# Fitting a minibinder to a Tenacibaculum sorting-domain protein

Let's begin with the surface our binder covers: a patch of strands and loops where isoleucines, a valine and a tyrosine lie among lysines and asparagines. It belongs to a secretion system C-terminal sorting domain-containing protein from Tenacibaculum.

Here is the target, which may be one domain of that protein: MVLSAFGVVIIENCACDATLSVGGGVLTKQKSPKLYQNIPNPFSSTSTIKYFLPHDINSAYMIFTNTVGKIISKINLEDRGEVELNINSDKLPVGVYHNTLIINNKKVDSKRMIIK

And here is our starting minibinder, 64 residues long: SLPNMSEREIQVLLYVDAAEEIREAGGDPVAEIEARILKNFPMEEEDNRLLYNEAMAKIREMVQ

A model of the two together, with the target as the first chain:
Amino acid sequence: MVLSAFGVVIIENCACDATLSVGGGVLTKQKSPKLYQNIPNPFSSTSTIKYFLPHDINSAYMIFTNTVGKIISKINLEDRGEVELNINSDKLPVGVYHNTLIINNKKVDSKRMIIK
Amino acid sequence: SLPNMSEREIQVLLYVDAAEEIREAGGDPVAEIEARILKNFPMEEEDNRLLYNEAMAKIREMVQ
Repeated sequence: MVLSAFGVVIIENCACDATLSVGGGVLTKQKSPKLYQNIPNPFSSTSTIKYFLPHDINSAYMIFTNTVGKIISKINLEDRGEVELNINSDKLPVGVYHNTLIINNKKVDSKRMIIK
Repeated sequence: SLPNMSEREIQVLLYVDAAEEIREAGGDPVAEIEARILKNFPMEEEDNRLLYNEAMAKIREMVQ
């Protein structure tokens, strides 16, 4: 994954849409993207962000910002369906952050993330 | 398909979104966002000047 020296985020994702098949006619009825609160929150070392991305989108990013809105990490989200990201805060100061889901160049949702 | 946004383009989008929230709350989006950018983005770097100019132009236009 792409990581910066000051905003190191260790990403381990799991795409859980294995039931999708081409020509099988089975698509999830979940049409809207979803961003869940990271758990645990607050956290001191690792946390997990769950989200859902529909298959009919062109681009998706997870954007991490500090309290003044400066981007500290950008992650291109390539997987679709139910996804989990494991993140690490060891190189980030204690404080309040945000993770923002952007789909097709539009903000979809944002969650407050507290590193202790 | 849509081209990938650069980090600067995403940063502008996020600041414009924040400015809109500040305005809706009755604050001064131009002053608040300008202060955030100047504090955290050294202007000796060309990309930061581009960020400042693009973000502030969009925000000033929004409040017109």

Each candidate makes one or more swaps in the template, meaning the best binder so far. Every structure and every change in binding here is computed by a model, not measured.

## F41W

For this binder, F41W is predicted to be binding-neutral. The binder's F41 sits in a loop and rests against target K70, and tryptophan does the same. Elsewhere, binder P3 gains a backbone hydrogen bond to target N105, while binder E7 leaves target I71. The larger ring seems to add little, and we keep phenylalanine.

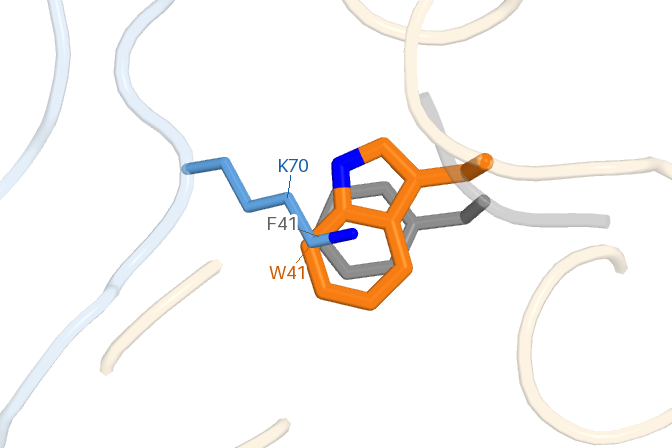
Here is F41W beside target K70, with the old side chain in gray, the new one in orange and the target in blue. The close-ups each come from a single predicted structure, whose polar contacts are dashed; a bond that most other predictions lack is treated as absent in the text.

## L2H and R36F

L2H with R36F is expected to leave the binder holding the target less tightly. In the template, loop residue L2 leans on target N104, and R36, in helix 2, grazes target V68. The model cannot place this candidate reliably, so we have no new contacts to explain the loss. Neither swap stays.

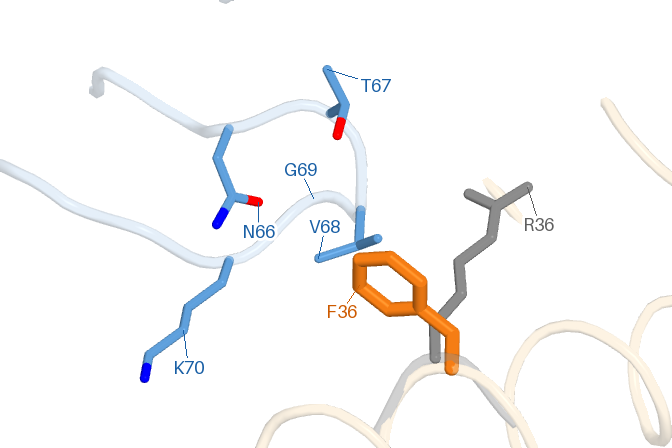
R36F is laid onto the template's pose, beside target residues N66 through K70.

## N4F and R36Y

After N4F and R36Y, predicted binding deteriorates, and the pose is uncertain. The binder's loop residue N4 touches target Y61 and hydrogen-bonds to it. Phenylalanine lacks asparagine's polar amide, which may matter, but so may replacing the arginine near target V68. The template stands.

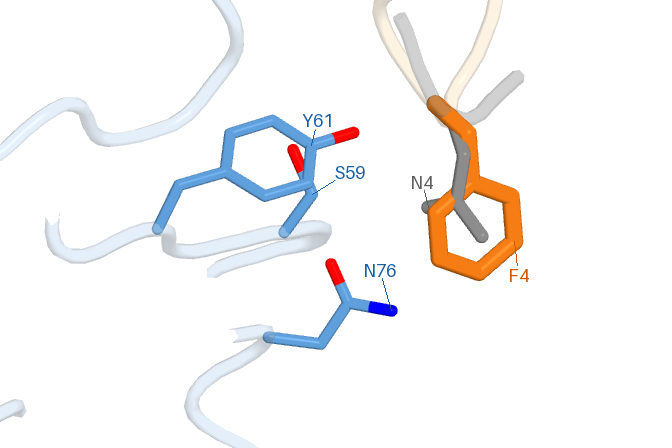
N4F appears with target S59, Y61 and N76.

## I10L

Here is the binder carrying I10L, which roughly matches the template in modelled binding. From helix 1, I10 nestles against target Y61, I63, I71 and K74. Leucine keeps these partners except I71. It is equally large and similarly hydrophobic, which plausibly makes it an even trade, and the template keeps isoleucine.

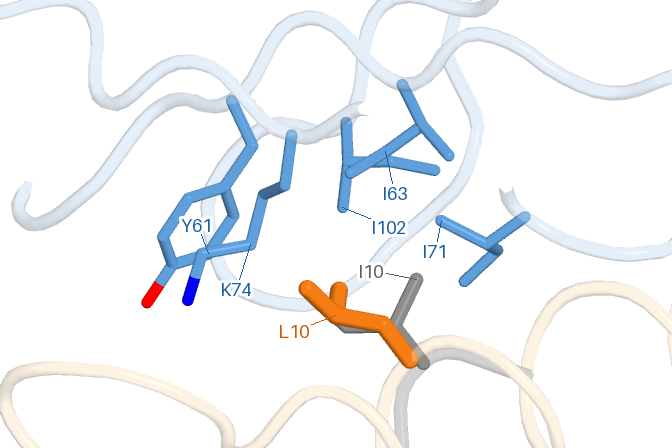
I10L sits among target Y61, I63, I71, K74 and I102.

## L13A, E21M and R36V

Together, L13A, E21M and R36V greatly hinder predicted binding and leave no dependable pose. The template's E21, in helix 1, forms a salt bridge with target K107, which uncharged methionine cannot do. That is a tempting explanation, since binder L13 and R36 only brush the target, but we cannot separate the swaps. We drop all three.

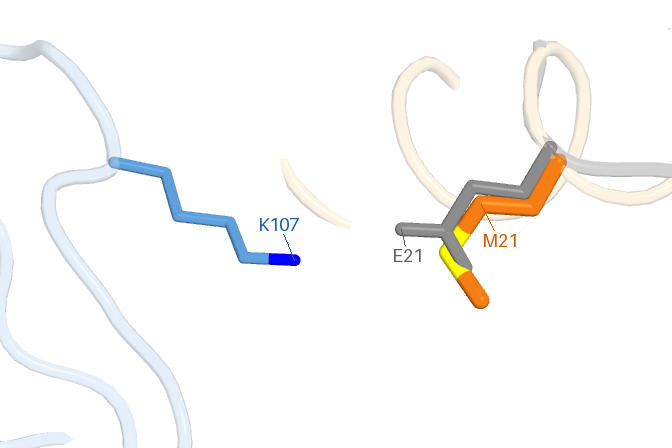
E21M is overlaid on the template's pose near target K107.

## S1H

S1H probably leaves the binder holding on about as tightly, according to the model. At the binder's tip, serine rests against target N58, and histidine makes a hydrogen bond there instead. Binder M5 gains contact with target Y61, but binder Y15 loses its bond to target V68, and binder D17 its packing against target K107. These changes may cancel, and serine stays.

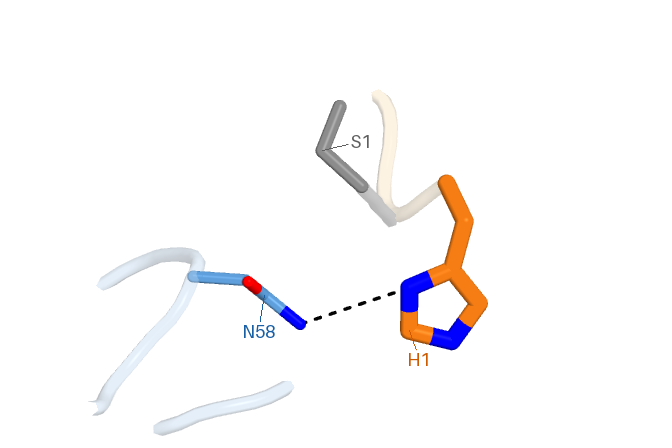
S1H is shown next to target N58.

## L2P, E7Y and R36H

After L2P, E7Y and R36H, computed binding improves, and this becomes our template. In the binder's helix 1, E7 touches only target I71, whereas Y7 lies across I71, S73 and K74 and hydrogen-bonds to the K74 backbone. Binder H36 turns arginine's glancing contact with target V68 into a hydrogen bond to its backbone. Binder P2 gives up target N104 and merely skims N58 and S59.

Elsewhere, binder M5 and L13 gain packing, while N4 and Y15 lose their hydrogen bonds to target Y61 and V68. The tyrosine and histidine plausibly help by reaching exposed target backbone, though no single swap can take the credit.

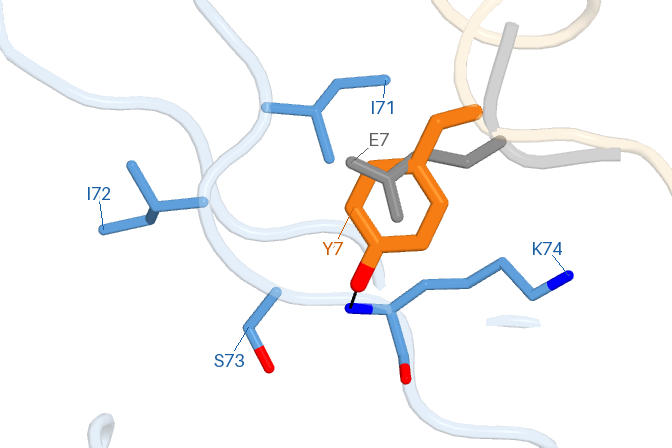
E7Y appears alongside target I71, I72, S73 and K74.

## M5L, Q11F and L14V

Now take the binder carrying M5L, Q11F and L14V, which falls far below the template in predicted binding. It has no trustworthy pose, so consider what it replaces. Binder loop residue M5 makes backbone hydrogen bonds to target Y61 and K74. In helix 1, Q11 bonds to the backbone of target G69 and I71, and L14 presses on that same I71. Phenylalanine cannot reproduce glutamine's bonds, which is one possible cause. We keep none of these swaps.

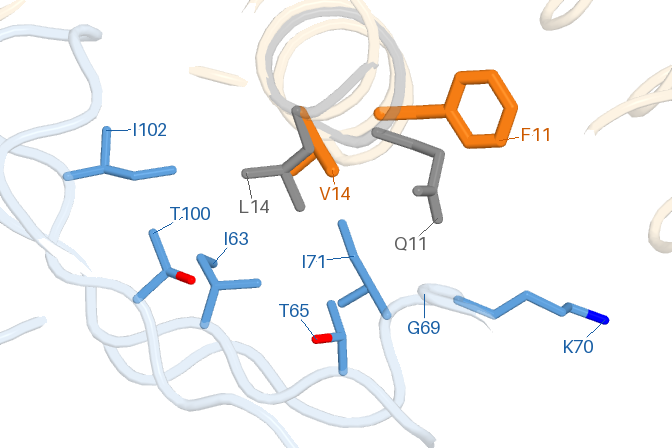
L14V and Q11F are laid onto the template's pose near target I63, T65, G69, K70 and I71.

## I10W and L13A

For this binder, I10W with L13A severely hinders modelled binding, and its placement is unresolved. The template's I10 fits against target I63, I71 and K74, while L13, a helical turn away, meets target N105. Tryptophan may crowd the first site, and alanine may be too short for the second. We discard the pair.

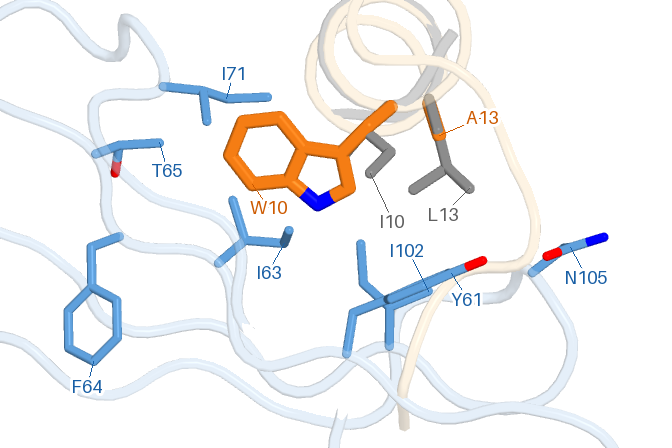
I10W and L13A are superimposed on the template's pose, with target residues including Y61, I63, I71 and N105.

## P2L and Q11N

P2L with Q11N is expected to loosen the binder's hold greatly, and no reliable pose emerges. The template's P2 hardly meets the target, whereas Q11 bonds to the backbone of target G69 and I71. Asparagine keeps the amide but is one carbon shorter, so it may not reach. Losing the rigid proline could also contribute. The template is unchanged.

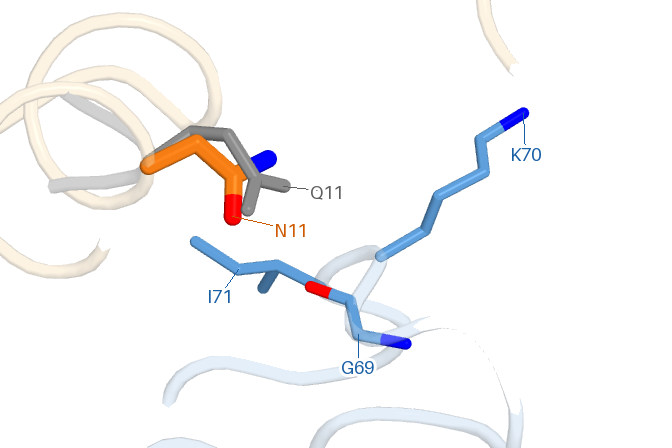
Q11N is placed on the template's pose beside target G69, K70 and I71.

## I10L on the current template

After I10L on this template, predicted binding improves, and we carry leucine forward. The binder's isoleucine touches target I63, I71 and K74, and leucine exchanges I71 for Y61.

Remember that this swap is neutral in the starting design, where isoleucine already reaches target Y61. Perhaps leucine helps here by restoring that contact. A swap's value can depend on the sequence around it.

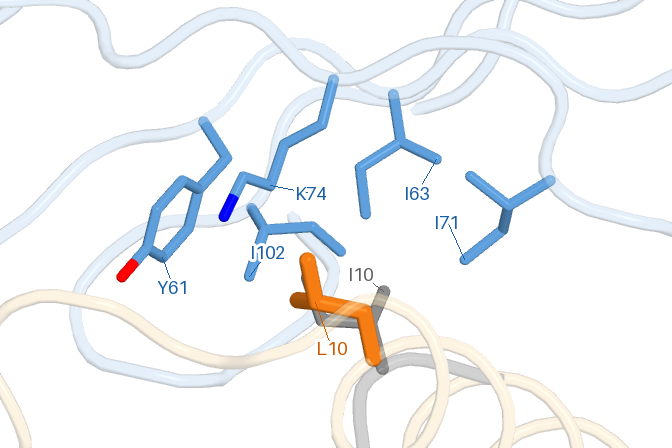
I10L is seen with target Y61, I63, I71, K74 and I102.

## Y7W and F41K

Here is the binder carrying Y7W and F41K, which trails the template badly in computed binding and cannot be placed with confidence. Tryptophan may not reproduce the fit of binder Y7 along target I71, S73 and K74. Meanwhile, replacing binder F41 with lysine would put a positive charge beside the positive target K70. Either could hurt, and neither is kept.

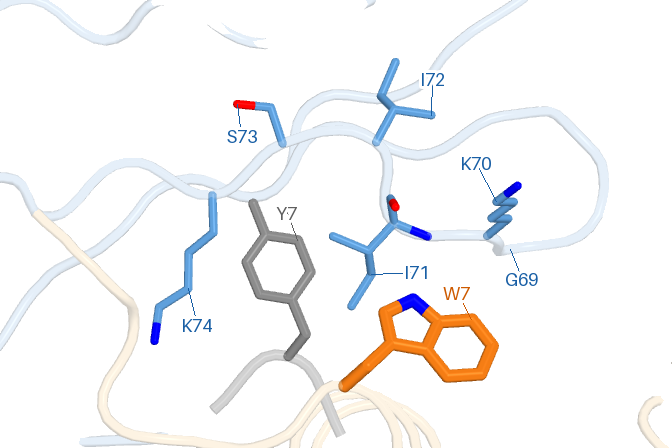
Y7W is drawn with the target stretch from G69 to K74.

## L10Y

On its own, L10Y strongly hinders predicted binding. The binder's leucine fits against target Y61, I63 and K74, while the tyrosine candidate has no credible pose. A bulky ring with a polar tip probably suits this space poorly, in line with the earlier tryptophan candidate. Leucine stays.

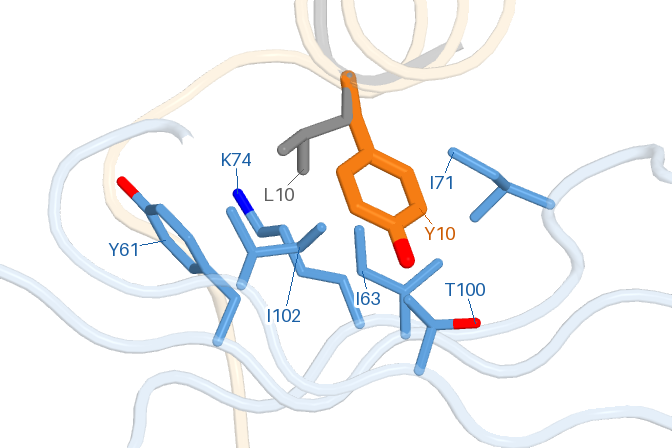
L10Y is laid onto the template's pose among target Y61, I63, I71, K74, T100 and I102.

## P2A, N4D and L10F

P2A, N4D and L10F are expected to leave the binder far more weakly attached, with its position uncertain. In the template, P2 has no steady partner, N4 hydrogen-bonds to target N76, and L10 occupies the site we just discussed. Another ring at position 10 suggests trouble with bulk even without a hydroxyl, although the loop swaps may share the blame. We keep the template.

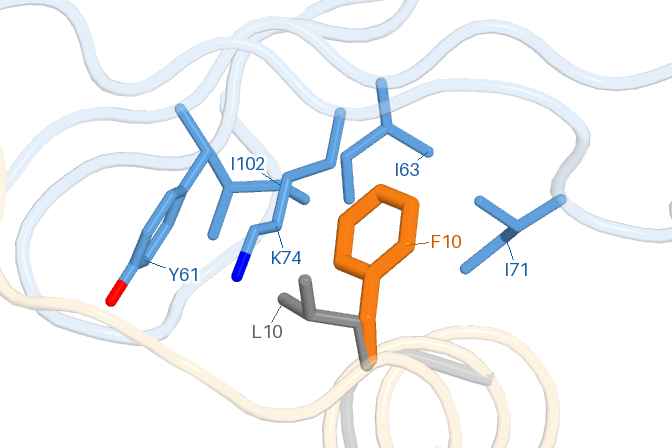
L10F is overlaid on the template's pose near target Y61, I63, I71, K74 and I102.

## L14I

After L14I, modelled binding remains comparable. In the binder's helix 1, leucine contacts target I71, and isoleucine contacts both I71 and I63. This hydrophobic patch appears to accept either shape, and the added contact brings no clear benefit. We stay with leucine.

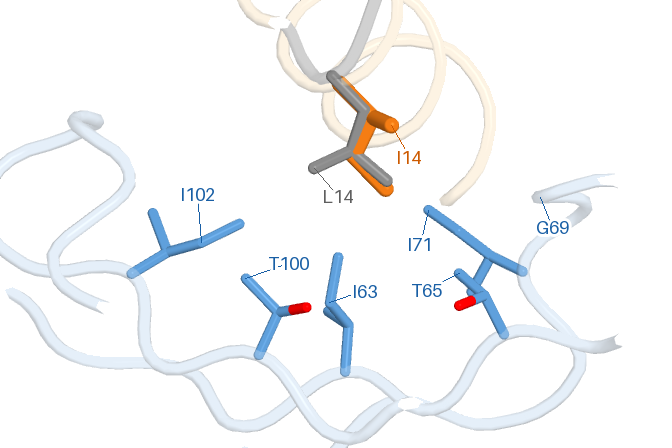
L14I appears with target I63, T65, G69, I71, T100 and I102.

## Y7D, Q11L and L13F

Consider the binder carrying Y7D, Q11L and L13F, all in helix 1, which greatly underperforms the template in predicted binding. Aspartate removes the ring lying along target I71, S73 and K74. Leucine removes the amide that bonds to the target backbone, and phenylalanine adds bulk by target I102 and N105. Without a dependable pose, all three remain suspects, and all are dropped.

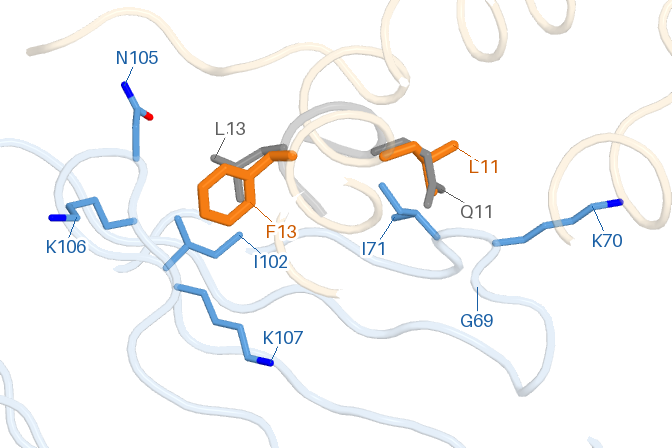
L13F and Q11L are shown with target G69 through I71, I102 and N105 through K107.

## F41D and E61K

For this binder, F41D with E61K greatly helps predicted binding, and both enter the template. Where binder F41 simply rests against target K70, D41 forms a salt bridge with it. Binder position 61, in helix 3, has no steady target contact before or after.

The pose also shifts. Binder M5 lets go of target Y61 and K74, binder P3 and M5 gain backbone hydrogen bonds to target N105, and binder Q11 now touches target K70. Charge pairing is an attractive explanation, and it fits the neutral F41W and the poor candidate containing F41K. Still, we never see F41D alone.

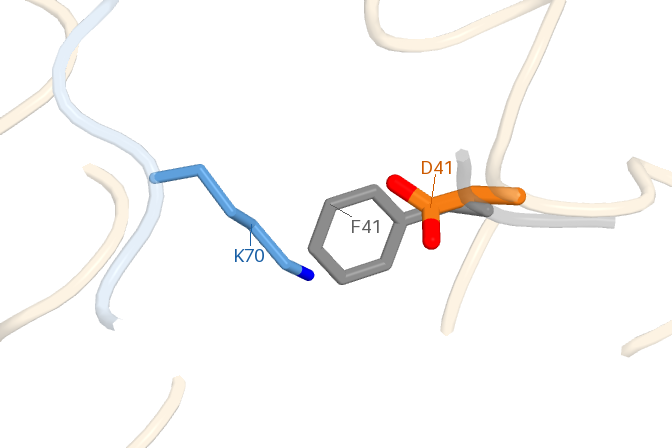
F41D is shown beside target K70, with the old binder laid onto the new pose.

## Y15F

Y15F is predicted to leave the binder holding the target far less tightly. This helix 1 swap removes only a hydroxyl, and both rings lie against target V68, G69 and K70. Elsewhere, binder L14 loses touch with target T100, but the contacts do not really explain so large a drop. We keep tyrosine.

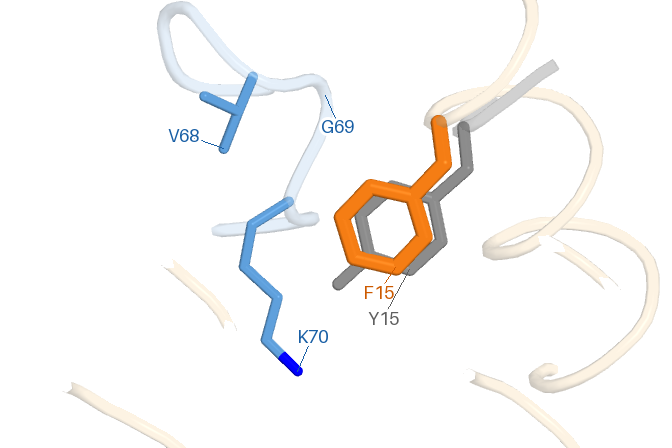
Y15F appears against target V68, G69 and K70.

## L2P, E7Y, I10L, R36H, F41D and E61K together

Our best design carries these six swaps. It is predicted to bind far better than the starting design, and the model is confident in its interface.

Here is its sequence: SPPNMSYRELQVLLYVDAAEEIREAGGDPVAEIEAHILKNDPMEEEDNRLLYNEAMAKIRKMVQ

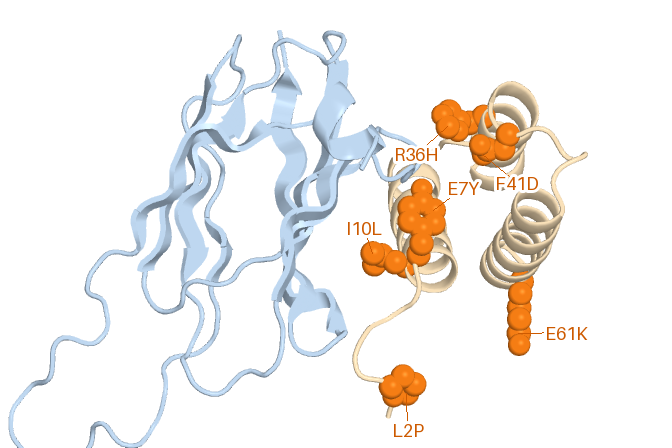
The whole complex shows the target in pale blue and the binder in pale orange, with side chains that differ from the start as orange spheres.

So what does this target want? The binder's helix 1 carries much of the interface. Facing target I63, the predictions favor medium-sized aliphatic side chains: leucine at binder position 10, and leucine or isoleucine at 14. Along target residues V68 to I71, they favor tyrosine at binder positions 7 and 15, and glutamine at 11 to bond with the backbone. Support for Y7 and Q11 comes only from combined swaps.

Around that center, the favored design pairs acids with lysines: binder D41 with target K70, and binder D17 with target K107. Binder E21 and H36 now hydrogen-bond to target H98 and N66, respectively, while binder P2, P3 and M5 hold target N105 through backbone hydrogen bonds.

The predictions argue against aromatic bulk at binder position 10 and against removing the hydroxyl of Y15. More tentatively, they discourage shortening Q11, making it hydrophobic, or placing a positive charge at position 41, opposite the target's K70.